Biochemist: The target is a DUF7793 domain-containing protein from Flavobacteriaceae: MKIFPIFRIEIGIQMFKGEDYAHFWVEEGILNFIYKPNIILDINEARAVVKARLRLQQGKVYPILCDIRQLKTSSKAAREYLAVDGCLNALAVAFVIEESYFGTMMSAFREISKPNVPIETFTTTSEALNFLKQFE

The starting binder is a nanobody, numbered sequentially along its chain: QLQLVESGGGLVQAGGSMRLSCAASRNVGGPYSGWHRQAPGKQRELVAKIVGGVILYADSVKGRFTISRDNTKNTVYLQMNSLKVEDTAVYYCAAVLKATRELYWGQGTQVTVSS

Every structure and binding effect we discuss is computed rather than measured.

The binder's G53, in CDR2, just grazes target Q134. Would G53D hurt its grip on the target?

Structural biologist: Yes, it is predicted to weaken binding. No reliable pose emerges, so I can only infer that aspartate's size or charge fits poorly here.

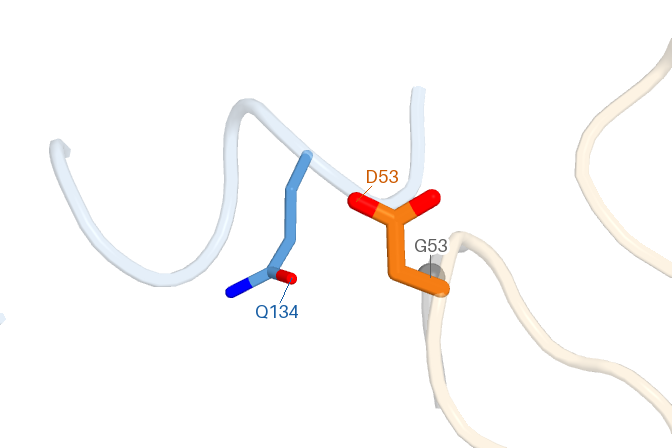
G53D beside target Q134, with the old side chain gray, the new one orange and target residues blue. Here and below, any dashes link polar atoms that lie close in one sampled model; some don't hold up in repeat predictions, and the text doesn't count them.

Biochemist: In CDR3, K98 rests against target E136, and L103 brushes target V61. What does K98H+L103I do to the interaction?

Structural biologist: It loosens the predicted interaction. The new contacts are uncertain, and I can't assign the loss to either edit. The starting design remains the parent, our best so far.

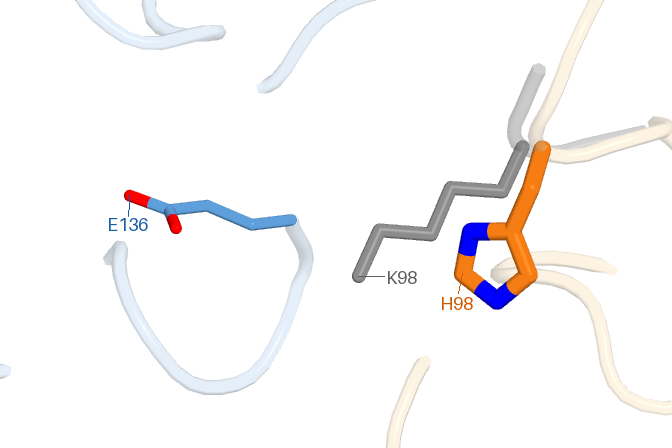
K98H shown with target E136.

Biochemist: V54 in CDR2 lies against target P118 and F135. If I also replace the lysine beside target E136, making V54W+K98N, does binding go down?

Structural biologist: Yes, predicted binding drops, with no dependable pose. Losing a positive charge near target E136 could matter, but the tryptophan's effect can't be separated from it.

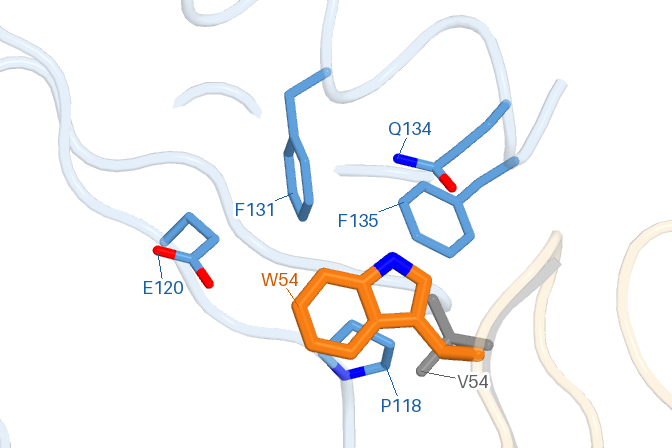
V54W among target P118, E120, F131, Q134 and F135.

Biochemist: Also in CDR2, V51 contacts target L91, P118 and F135, while L56 meets target V117 and P118. How would you classify the effect of V51I+L56Y on binding?

Structural biologist: Decreased, in the prediction. The binder can't be placed with confidence. Both side chains grow, so either might crowd this hydrophobic patch.

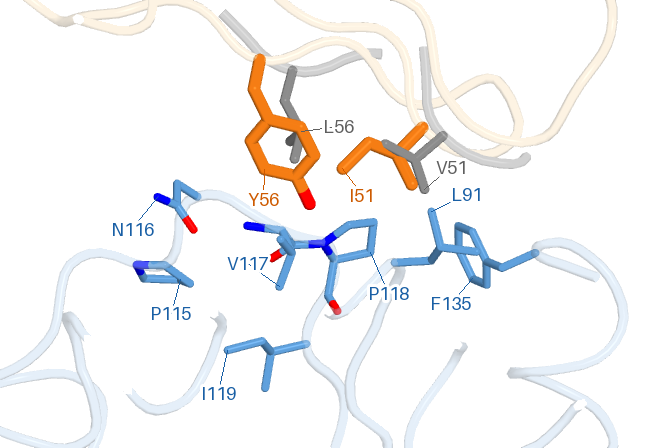
V51I+L56Y with target residues including L91, V117, P118 and F135.

Biochemist: The binder's G52 lightly touches target Q134 and F135, and T100 in CDR3 skims target K60. Would G52R+T100A hurt the grip?

Structural biologist: Yes, weaker binding is expected. Arginine may need room that glycine doesn't, though with paired edits and an unresolved pose, that is a guess.

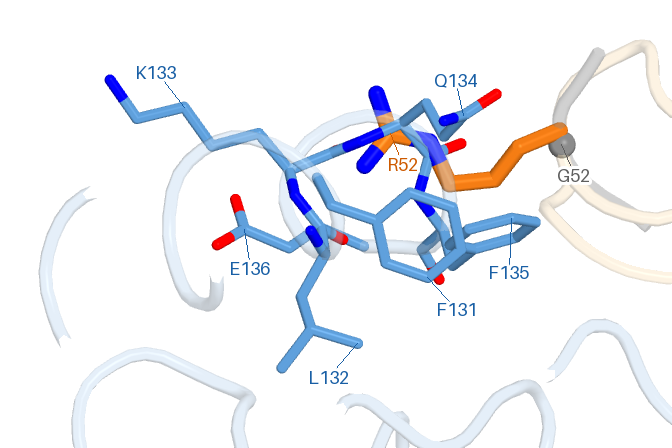
G52R laid onto the parent's pose, near target residues F131 through E136.

Biochemist: Back to the binder's valine among target L91, P118 and F135. Say what V51M alone does to the interaction.

Structural biologist: It loosens the modelled interaction and leaves no clear pose. Methionine is hydrophobic too, which suggests that valine's compact, branched shape matters here.

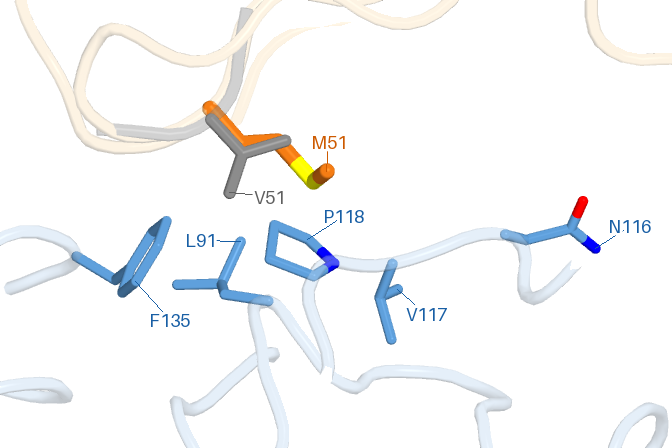
V51M with target L91, N116, V117, P118 and F135.

Biochemist: G30 in CDR1 has no consistent target contact, and the binder's V54 sits against target P118 and F135. If I introduce G30F+V54W, does binding go down?

Structural biologist: No, predicted binding goes up, and this becomes the parent. W54 lies along target N116, V117 and P118, while the binder's L56 trades target V117 for N116. The broad indole ring plausibly covers more surface. F30 makes no lasting contact but could influence its loop, so neither edit gets sole credit.

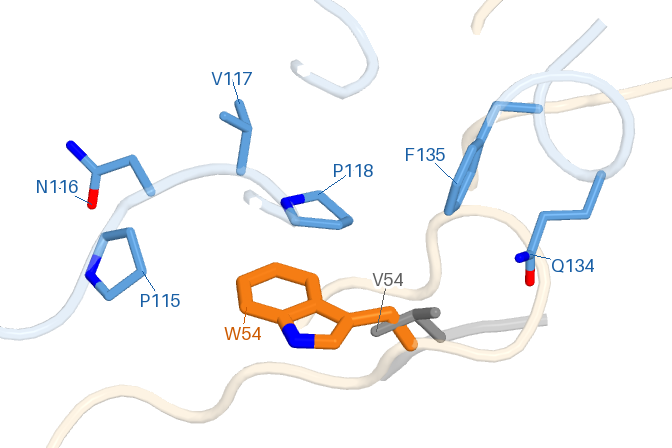
V54W with target P115 through P118, Q134 and F135.

Biochemist: In this parent, G53 has no regular partner on the target, and W54 covers that stretch from target N116 to P118. Is binding increased, decreased or unchanged by G53D+W54V?

Structural biologist: Decreased, by the prediction, and the pose is uncertain. That agrees with G53D's earlier result, although removing the large ring may also contribute.

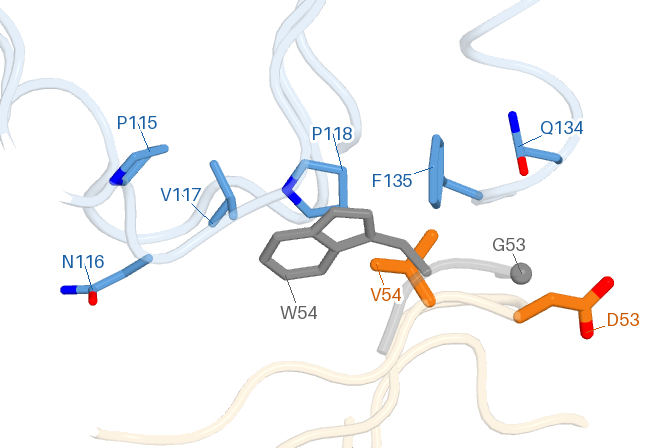
G53D+W54V with target P115 through P118, Q134 and F135.

Biochemist: The binder's T100 makes only glancing contact with target K60. Would T100R hurt the grip?

Structural biologist: Yes, it is predicted to weaken binding greatly. There is no trustworthy pose, and so slight an original contact doesn't explain the loss. Arginine might be repelled by target K60, or by the binder's own K98 and R101.

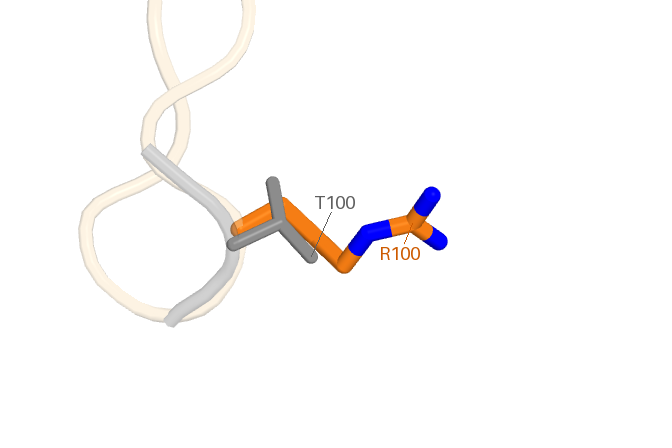
T100R, with no target residue close enough to be drawn.

Biochemist: The binder's R101 contacts target K60, Y62 and E136, and its backbone hydrogen-bonds to that of target V61. The binder's K98 also meets E136. What does K98F+R101H do?

Structural biologist: It loosens the predicted interaction sharply, leaving no convincing placement. Removing both long, positive side chains near target E136 is a plausible cause, though their shares are unknown.

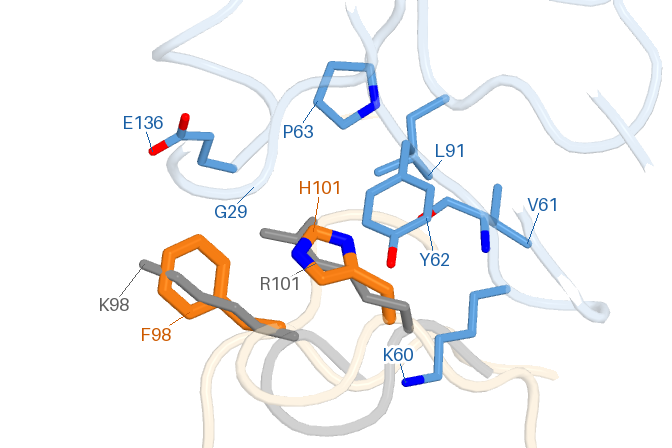
K98F+R101H with target residues including K60, V61, Y62 and E136.

Biochemist: The parent still has V51 against target L91, P118 and F135, and K98 against target E136. With V51Y+K98N, does binding go down?

Structural biologist: Yes, computed binding drops steeply, and the new contacts can't be read reliably. Tyrosine may be too bulky for valine's place, and asparagine gives up lysine's charge.

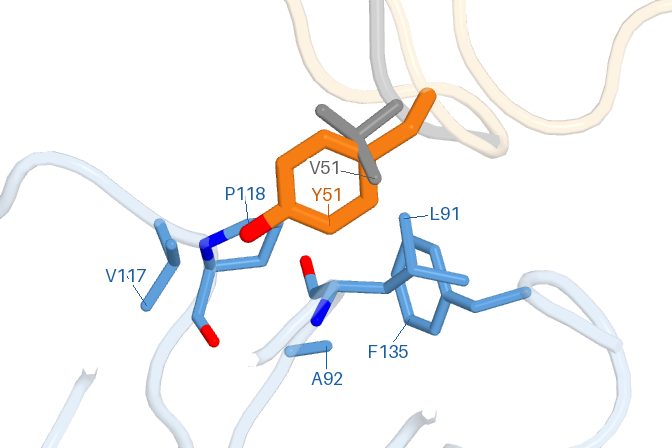
V51Y laid onto the parent's pose, with target L91, A92, V117, P118 and F135.

Biochemist: Y32 in CDR1 only just reaches target L91. Classify the effect of Y32E on binding.

Structural biologist: Increased, in the prediction, so Y32E joins the parent. E32 settles against target L91, and framework L46 gains contact with target N116. The binder's W54 shifts from target N116 and V117 to E120 and F131, and its L56 loses target N116. Glutamate is no obvious partner for leucine, so the benefit may come from replacing a bulky ring and letting the interface reseat.

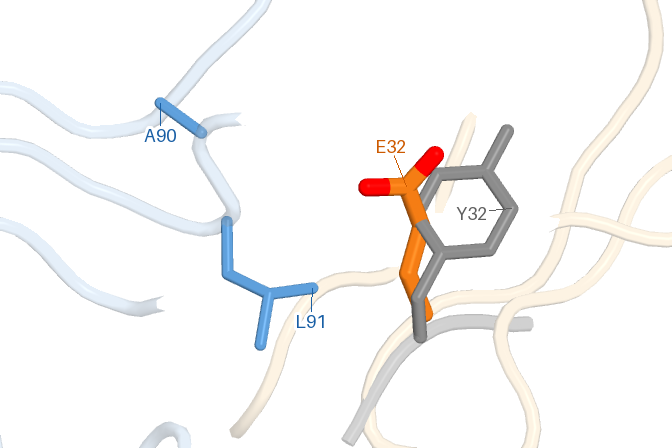
Y32E beside target A90 and L91.

Biochemist: The binder's W54 now contacts target P118, E120, F131 and F135 and hydrogen-bonds to Q134. E102 in CDR3 grazes target K60. Would W54R+E102M hurt the grip?

Structural biologist: No, it is predicted to improve it, and both edits carry forward. R54 keeps contact with target P118 and F135 and forms a salt bridge with E120. M102 lies against target G59 and K60, and the binder's L56 regains target N116. Arginine seems to suit a nonpolar patch with an acidic edge, while methionine adds packing. Either edit could supply the gain.

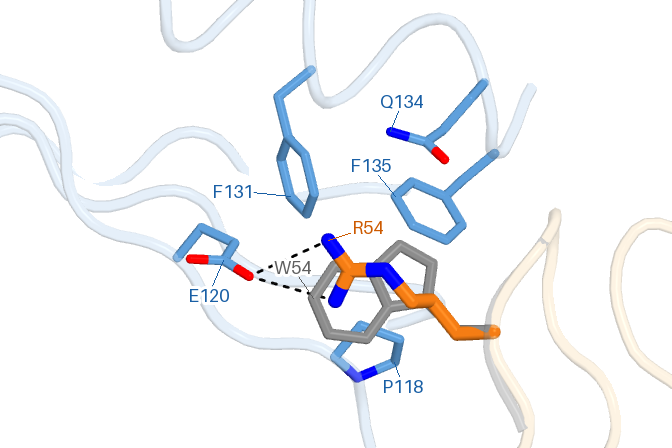
W54R among target P118, E120, F131, Q134 and F135.

Biochemist: The binder's V51 still meets target L91, P118 and F135, and its L56 spans target N116, V117 and P118. What does V51D+L56I do to the interaction?

Structural biologist: It greatly loosens the modelled interaction, with no settled pose. Burying aspartate's charge among hydrophobic residues is a likely cost, but isoleucine's different branching could matter too.

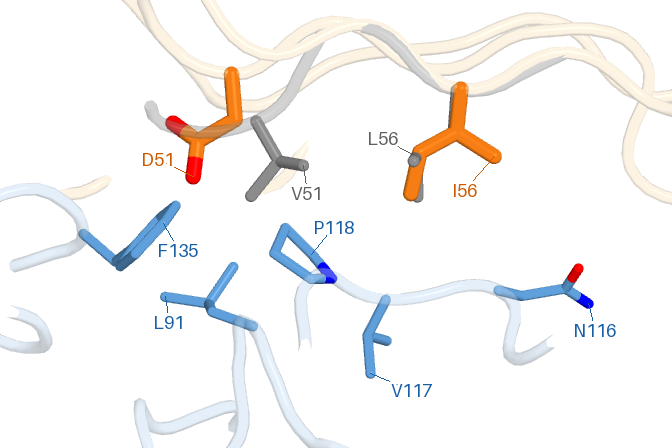
V51D+L56I laid onto the parent's pose, with target L91, N116, V117, P118 and F135.

Biochemist: The binder's E32 rests on target L91, and its G53 brushes target Q134. If I introduce E32D+G53L, does binding go down?

Structural biologist: Yes, it is expected to drop. D32 still meets target L91, and L53 still only brushes target Q134. Elsewhere, the binder's V51 loses target L91 and its K98 loses target E136. The shorter acid or the bulkier leucine may nudge the binder out of its fit.

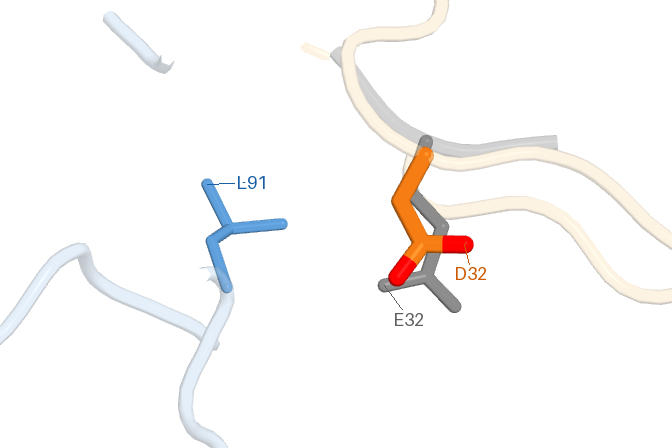
E32D beside target L91.

Biochemist: P31 in CDR1 sits against target L91. The binder's R101 now contacts target G29, K60 and Y62, keeping its backbone hydrogen bond to V61. How do you classify P31A+R101L?

Structural biologist: Predicted binding is greatly decreased, and no pose is dependable. Alanine lacks proline's rigid ring, and leucine lacks arginine's reach and charge. Either loss might be responsible.

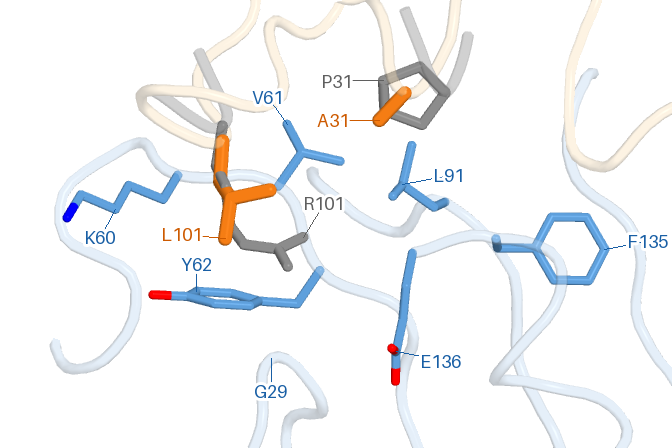
P31A+R101L with target residues including G29, K60, V61, Y62 and L91.

Biochemist: The parent's E32 contacts target L91, while its G52 skims target Q134 and F135. Would E32K+G52Y hurt the grip?

Structural biologist: Yes, binding is predicted to be much weaker. Without a credible pose, I can't tell whether the charge reversal, the ring replacing glycine, or both are responsible.

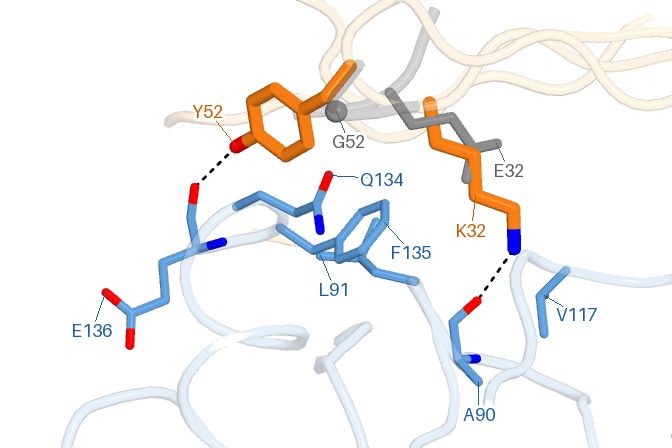
E32K+G52Y with target residues including L91, Q134 and F135.

Biochemist: Which design comes out best overall?

Structural biologist: The one carrying G30F+Y32E+V54R+E102M relative to the start. It is predicted to bind far better than the starting design, and its interface is modelled with confidence.

Its sequence is: QLQLVESGGGLVQAGGSMRLSCAASRNVGFPESGWHRQAPGKQRELVAKIVGGRILYADSVKGRFTISRDNTKNTVYLQMNSLKVEDTAVYYCAAVLKATRMLYWGQGTQVTVSS

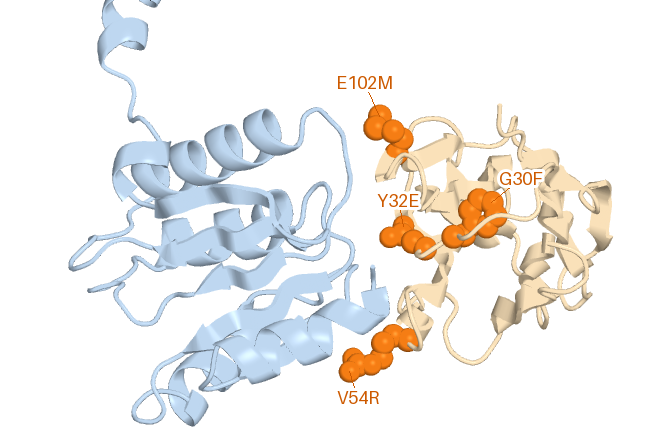
The whole final complex, with the target pale blue, the binder pale orange and the side chains that differ from the start as orange spheres.

Biochemist: So what does this target want from a binder?

Structural biologist: The predictions favor a close fit over the target's hydrophobic L91, V117, P118 and F135. On the binder, that means a compact valine at 51, supported by P31 and L56, with glutamate preferred to tyrosine at 32. At 54, the best design has arginine, whose long stem covers nonpolar surface while its tip pairs with target E120. Around this patch, binder K49 hydrogen-bonds to the backbone of target N116, binder L46 rests against that same residue, and binder D59 forms a salt bridge with target K114, though no variant tests these positions.

In CDR3, they favor keeping K98 beside target E136 and R101 along target K60 to Y62, with V96 against target V61 and L91, and M102 against target G59 and K60. The separate contributions of the binder's F30, R54 and M102 remain unknown, since each arrives with another edit.

The clearest things to avoid are V51M, G53D and especially T100R, each of which lowers predicted binding alone. Less directly, the paired edits argue against bulk or charge at binder position 51, large side chains in place of G52 and G53, and giving up the long, positive side chains at 98 and 101.